Q: What surface does this nanobody cover on its target, a Streptomyces DUF4913 domain-containing protein?
Target: MEGSAYAHSLRQLTLWTHHVLLPVYGREVTSAAPWCARWWEHPEAVALLHGLWLAWGDLTGPGSTMTGPANWHRDYLYNVLDHLRAPQGPFAGCKPNTHRPKESPTVAAVDPFGPVPPPA
Starting nanobody: QVQLQESGGGLVQAGDSLRLSCTTSGSTYIIKAIGWFRQAPGEEREFGASITYSGRTNYADSVKGRFTISRDNAKNTVYLQMNSLKAEDTAVYYCAALVNPLGLGRGEFDYWGQGTQVTVSS

Predicted complex (target, then binder):
């Protein structure tokens, strides 16, 4: 996705999440089932919600089967919400007004495919 | 709360190509898909093609192979490329939005453009 197309898609995702998804499927925020008010600052949440949003259009839009809405709920919605709201998931430690950035695991600085050795 | 505006219609010769545009505005985040429909004089409105935000397409048999629907999400625009036009393609072409703002299920095409005339002469 190019820069302006990505920015447009992210804005549409945010509007969809806030005005379509959460009003219907949002639930009480607790430490056992967290939700970050600044979810867009969690890359895992963006990736999961982006996939959920696209699947929503495809499975409940034109050309989908009569079971498309049920498949969306079963295969995408509940899976994504369960992952996002897991006690040790991407929103763990976020409070209603406080975003807590997540630390990535340490990775080695070396390139595993490093430069080609010079000829003998 | 969604507005649609068609453009690109006109008079062309049989065998020519034409590209229609549909620009959306307003609460576009409620849109599941954009569809193109057409209505010839004295006939009922007929589905032609649709596209979801992800780019998944659906075509009526009458236009498969000659028409291609595409979108430019950055411009909020959906295109209908019409190739090898025939006199029977003469119609008013409408774009419409399939929405489901807070409901469940598949939604309906509730928002429509004003239409653009396509006339194919022999």
């Amino acid at each position: 996705m190019e820069g302006s197309a990505y920015a447009h898609s992210l804005r549409q995702l945010t509007l969809w999440t806030h005005h379509v998804l959460l009003p219907v499927y949002g639930r009480e925020v607790t430490s056992a089932a967290p939700w970050c008010a600044r979810w867009w600052e969690h890359p895992e949440a963006v990736a999961l919600l982006h996939g959920l949003w696209l699947a929503w259009g495809d499975l409940t839009g034109p050309g989908s089967t009569m079971t498309g809405p049920a498949n969306w709920h079963r295969d995408y919605l509940y899976n994504v919400l369960d992952h996002l709201r897991a006690p040790q998931g991407p929103f763990a430690g976020c409070k209603p007004n406080t975003h807590r950035p997540k630390e990535s695991p340490t990775v080695a600085a070396v390139d595993p495919f490093g430069p080609v050795p010079p000829p003998a | 709360q969604v507005q649609l505006q068609e453009s690109g219609g006109g008079l062309v010769q049989a065998g020519d190509s034409l590209r229609l545009s549909c620009t959306t505005s307003g609460s576009t985040y409620i849109i599941k898909a954009i569809g193109w429909f057409r209505q010839a004089p004295g006939e009922e409105r007929e589905f032609g093609a649709s596209i979801t935000y992800s780019g998944r397409t659906n075509y009526a048999d009458s236009v498969k192979g000659r028409f291609t629907i595409s979108r430019d999400n950055a411009k909020n625009t959906v295109y209908l490329q019409m190739n090898s036009l025939k006199a029977e393609d003469t119609a008013v072409y409408y774009c419409a939005a399939l929405v489901n703002p807070l409901g469940l299920g598949r939604g309906e095409f509730d928002y429509w453009g004003q239409g653009t005339q396509v006339t194919v002469s022999s």

A: It covers a helical face, including the target's His8, Trp16, Trp56 and Asp58, and the loop around Pro62. Numbering is sequential along each chain, without an antibody scheme. All structures and outcomes here come from computation, not experiment.

Q: The first step is Y29K. In CDR1, Tyr29 rests against target Leu15, Trp16, His19 and Val20. Does it damage predicted binding?

A: It does, severely. No reliable pose emerges, probably because a charged, flexible lysine replaces a ring suited to this largely hydrophobic patch.

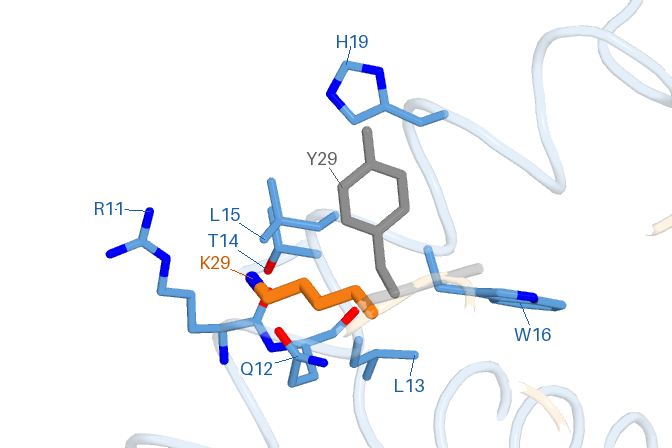
Y29K overlaid on the earlier pose near Leu15, Trp16 and His19, with the old side chain gray, the new orange and target residues blue. In every panel, a dashed line is a polar contact in that particular model; the description keeps to bonds found in a majority of the models.

Q: Next are S54T and G105T. CDR2's Ser54 touches target Leu54 and hydrogen-bonds to Asp58; CDR3's Gly105 grazes target Thr60 and Pro69. How does the variant rank?

A: Below the starting design in predicted binding, with an uncertain pose. Either branched threonine might crowd its site.

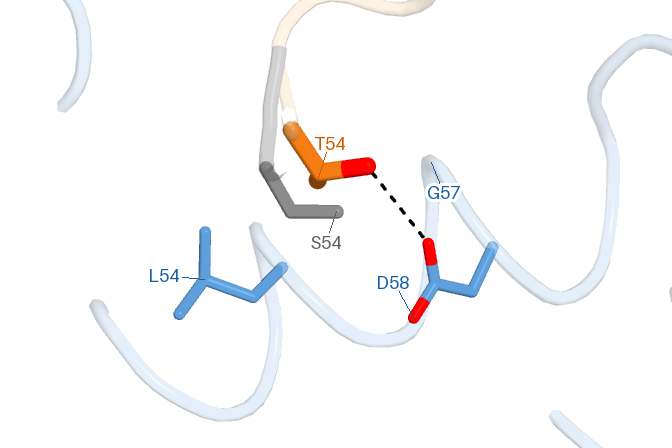
S54T beside target Leu54, Gly57 and Asp58.

Q: In CDR1, Thr28 hydrogen-bonds to target Gln12, while Lys32 lies against target Trp56 and Thr60, bonding to the latter. Do T28V and K32G compromise binding?

A: Yes, greatly, in the prediction, and the pose is unresolved. Both side chains lose their hydrogen-bonding groups, though their shares of the damage are unknown.

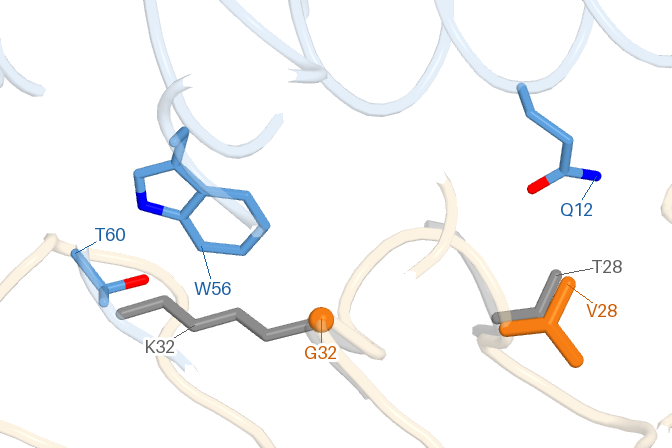
T28V and K32G with target Gln12, Trp56 and Thr60.

Q: K32L replaces that same lysine, and N100V a CDR3 asparagine that brushes target Trp56. Does the pair damage binding?

A: It does; predicted binding suffers badly, with no dependable pose. Losing the bond to target Thr60 may matter, but neither mutation is isolated.

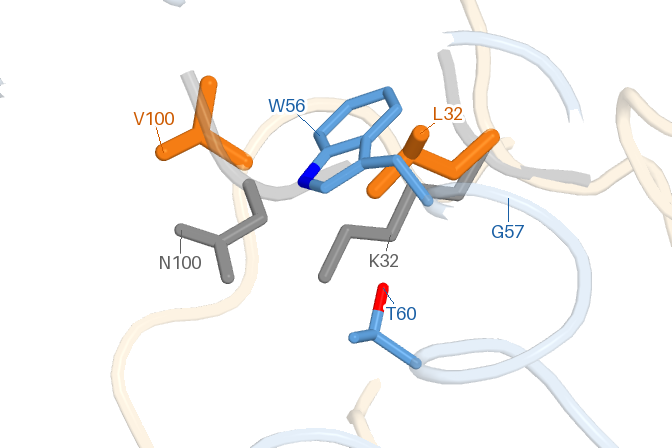
K32L and N100V overlaid on the earlier pose near target Trp56 and Thr60.

Q: CDR2's Thr52 hydrogen-bonds to target Asp58. CDR3's Arg106 contacts target Thr60, Pro69 and the Ser64 backbone. Where do T52I and R106Q together rank?

A: Below the starting design, as computed. Ile52 touches Asp58 without bonding, and Gln106 keeps only the Ser64 bond. The binder's Ser54 also loses Asp58, and Tyr29 loses target Trp16. Leaving the carboxylate short of partners may contribute.

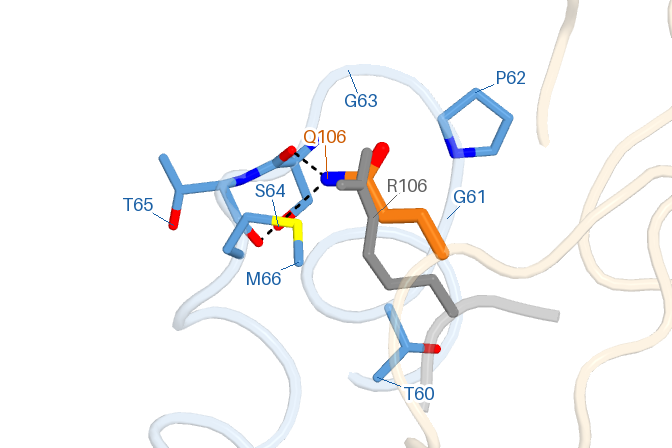
R106Q beside the target stretch from Thr60 to Met66.

Q: Does K32N alone, replacing the lysine against target Trp56 and Thr60, compromise binding?

A: Yes, it is predicted to. Asn32 keeps Trp56 and the Thr60 bond but no longer nestles against Thr60. The binder's Pro101 gains a backbone bond to Trp56, while Arg106 loses target Ser64 and Pro69. Lysine's length seems useful.

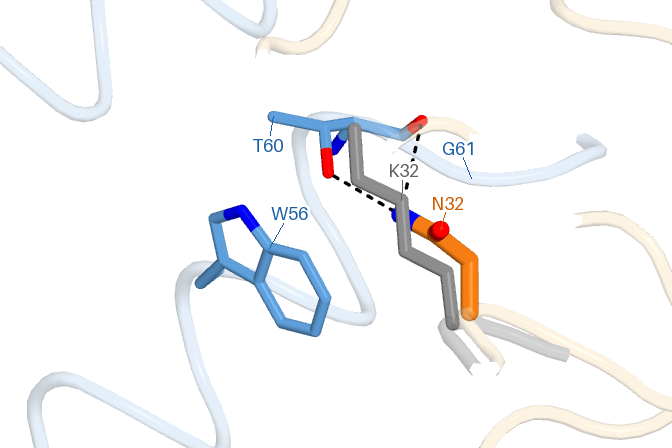
K32N near target Trp56, Thr60 and Gly61.

Q: Ser54 contacts target Leu54 and Asp58. Nearby Arg56 makes a salt bridge with Asp58 and bonds to the target backbone there and at Pro62. Do S54N and R56T damage binding?

A: They do; computed binding drops sharply, without a trustworthy pose. Changing both partners of Asp58 may dismantle that polar cluster.

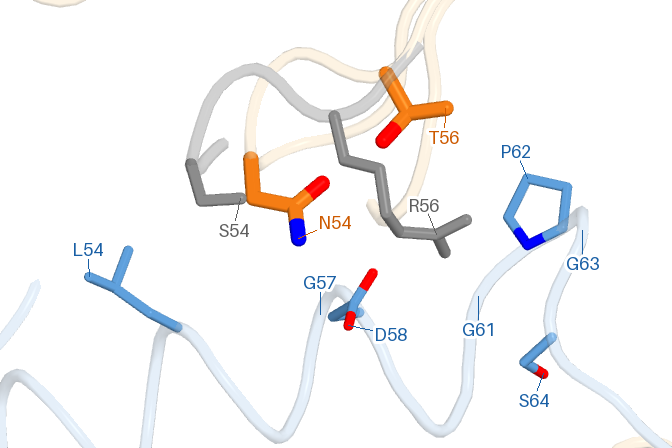
S54N and R56T around target Leu54, Asp58 and Pro62.

Q: How does R56Y alone rank, replacing that link to target Asp58 and Pro62?

A: Below the starting design in the prediction, its placement uncertain. A rigid, neutral ring probably suits this acidic spot poorly.

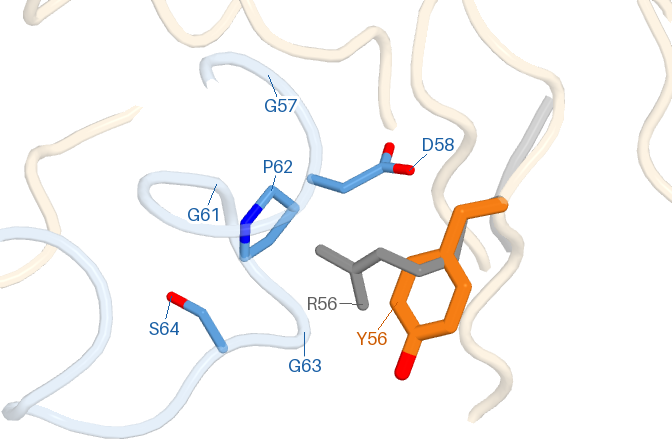
R56Y near target Asp58 and Pro62.

Q: CDR3's Leu102 only skims target Val24. Does L102I compromise binding?

A: No, it roughly matches the starting design in the prediction, and is not kept. Ile102 makes no lasting contact, suggesting a peripheral position.

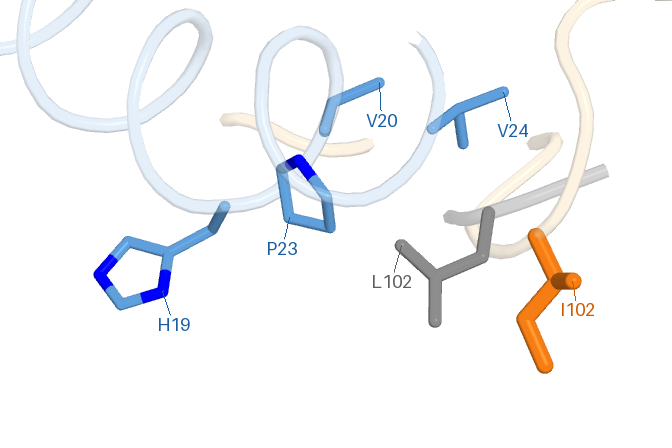
L102I near target Val20, Pro23 and Val24.

Q: Does R56K damage binding, given Arg56's salt bridge and backbone bonds at target Asp58 and Pro62?

A: It doesn't; predicted binding improves, making this the best design so far. Lys56 lies along Asp58 and bonds to its backbone, without the salt bridge or the Pro62 bond. These contacts don't explain the gain.

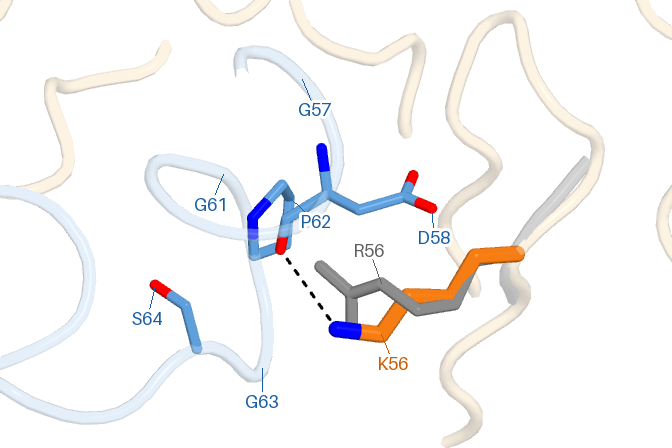
R56K near target Asp58 and Pro62.

Q: Now S54F and K56G replace two partners of target Asp58, the serine also touching Leu54. How does this variant rank?

A: Far below the best design so far in predicted binding, with no settled pose. Phenylalanine may be too bulky, and glycine removes the positive charge; either could be responsible.

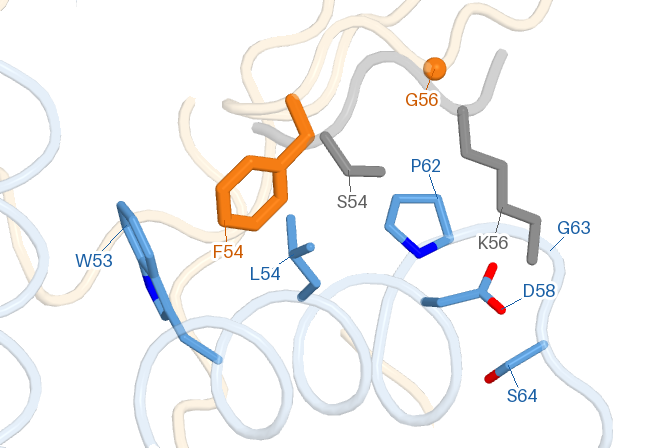
S54F and K56G around target Leu54, Asp58 and Pro62.

Q: CDR3's Leu104 has no stable target contact. Does L104F compromise binding?

A: No, it is a predicted improvement and is carried forward. Phe104 settles among target Val20, Val24, Tyr25, Trp56 and Trp72, apparently filling a hydrophobic pocket. The binder's Asn100 also gains contact and a hydrogen bond with Trp56, and Tyr29 regains Val20.

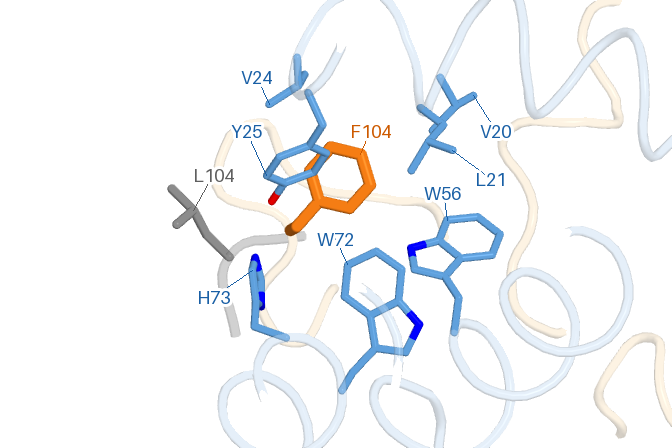
L104F among target Val20, Val24, Tyr25, Trp56 and Trp72.

Q: Lys32 now touches target Trp56, Gly57 and Thr60, bonding to Thr60's side chain and backbone. Does K32N damage binding here?

A: It does; predicted binding falls steeply. Asn32 retains only Trp56 and a Thr60 bond. CDR3 gains contacts with target Val24, Trp56 and Thr60, but the binder's Asn100 loses Trp56 and Tyr29 loses Val20. Again, asparagine seems too short.

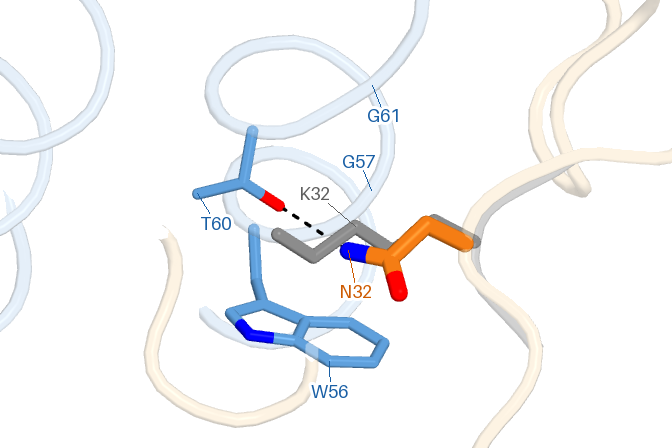
K32N beside target Trp56, Gly57 and Thr60.

Q: In CDR3, Leu98 touches target Pro62, while Pro101 has no consistent contact. Where do L98A and P101G together rank?

A: Above the best design so far in the prediction, so both are kept. Ala98 still meets Pro62, and Gly101 stays free. The binder's Lys32, Thr52 and Arg106 gain contacts with target Gly61, Asp58 and Pro62 respectively, while Ser50, Lys56 and Arg106 each give up an interaction. Less bulk or more flexibility may help the loop settle; neither mutation can be credited alone.

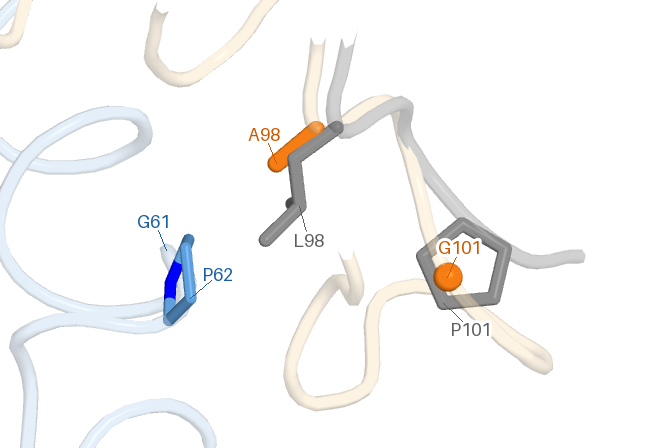
L98A and P101G with target Gly61 and Pro62.

Q: Gly105 lightly touches target Thr60 and Pro69. Does G105M compromise binding?

A: No, predicted binding is about equal, and glycine stays. Met105 makes the same glancing contacts, so its bulk apparently adds little.

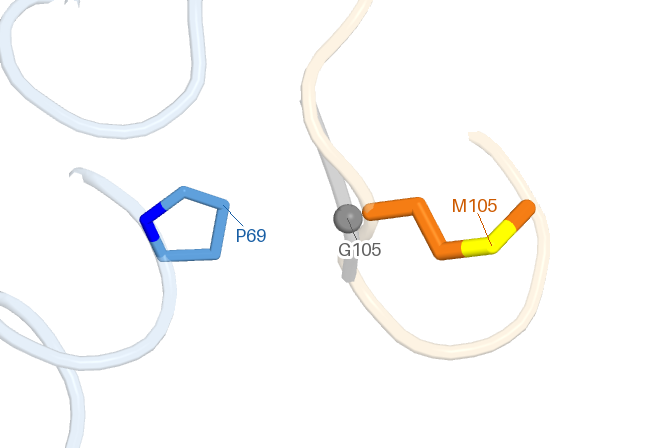
G105M near target Pro69.

Q: Does F104I damage binding, given the ring's place among target Val20, Val24, Tyr25, Trp56 and Trp72?

A: It doesn't; computed binding is stable, though phenylalanine stays. Ile104 trades the valines for target His73 and keeps the rest. Reaching the pocket seems to matter more than aromaticity, although why leucine misses it is unclear.

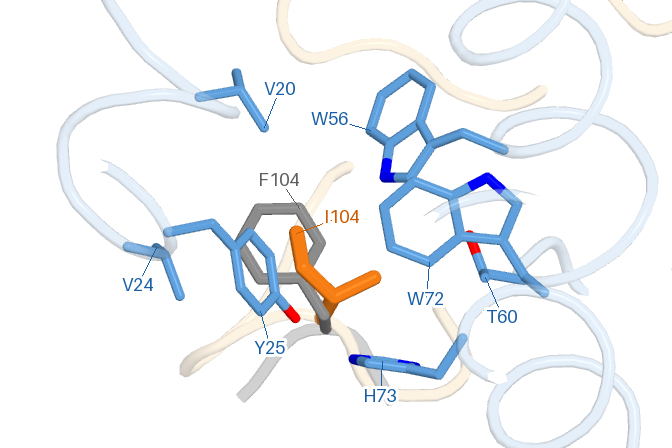
F104I among target Tyr25, Trp56, Trp72 and His73.

Q: How does S54V rank, replacing the serine that touches target Leu54 and bonds to Asp58?

A: Far below the best design so far, as predicted binding goes. Val54 keeps Leu54 but cannot bond to Asp58. The binder's Thr52 also loses Asp58 and Thr28 loses target Gln12, although Lys56 gains a salt bridge to Asp58. A small hydroxyl side chain seems to hold this cluster together.

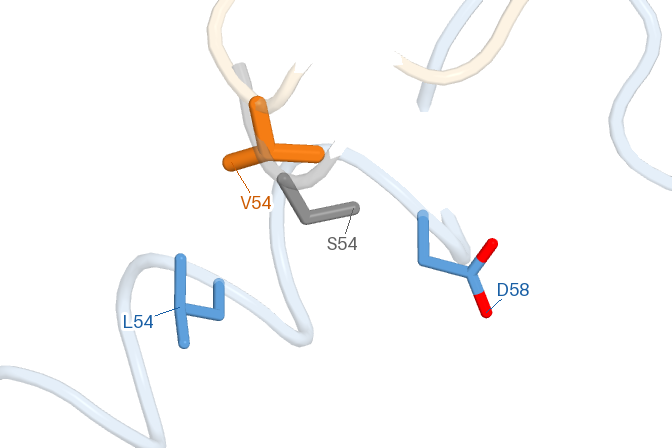
S54V beside target Leu54 and Asp58.

Q: Does Y29N, replacing the ring against target Leu15, Trp16, His19 and Val20, compromise binding?

A: Yes, heavily, in the prediction, leaving no reliable pose. Like lysine, asparagine probably cannot cover this patch.

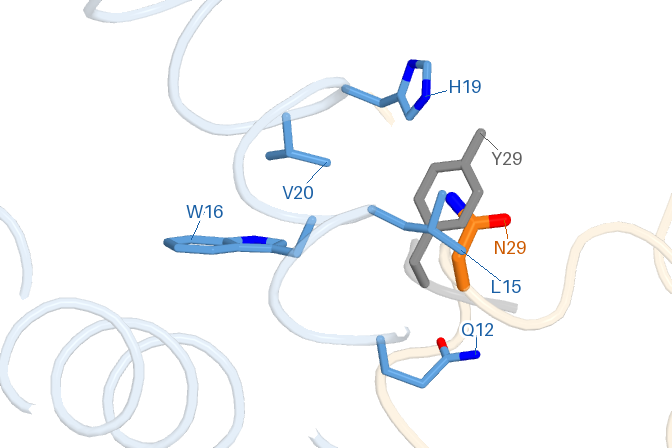
Y29N near target Leu15, Trp16, His19 and Val20.

Q: Which design is best overall?

A: The one carrying R56K, L98A, P101G and L104F. Its predicted binding is far better than the start's, and its modelled interface is confident.
Final sequence: QVQLQESGGGLVQAGDSLRLSCTTSGSTYIIKAIGWFRQAPGEEREFGASITYSGKTNYADSVKGRFTISRDNAKNTVYLQMNSLKAEDTAVYYCAAAVNGLGFGRGEFDYWGQGTQVTVSS

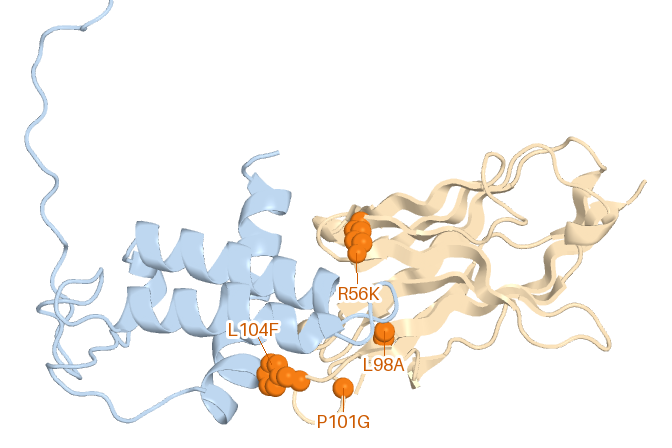
The final complex, with the target pale blue, the binder pale orange and the changed side chains as orange spheres.

Q: What does this target want from a binder?

A: The predictions favor hydrophobic cover at two sites: Tyr29 on the target's Leu15, Trp16, His19 and Val20, and phenylalanine or isoleucine at binder position 104, beside target Tyr25, Trp56 and Trp72. They favor a long Lys32 reaching target Thr60, and Thr52, Ser54 and Lys56 around target Asp58. Ala98 and Gly101 are favored as a pair, while positions 102 and 105 tolerate isoleucine and methionine without gain.

They argue against lysine or asparagine at binder position 29, shortening Lys32, putting tyrosine at 56, or replacing Ser54, since every variant without that serine fares worse.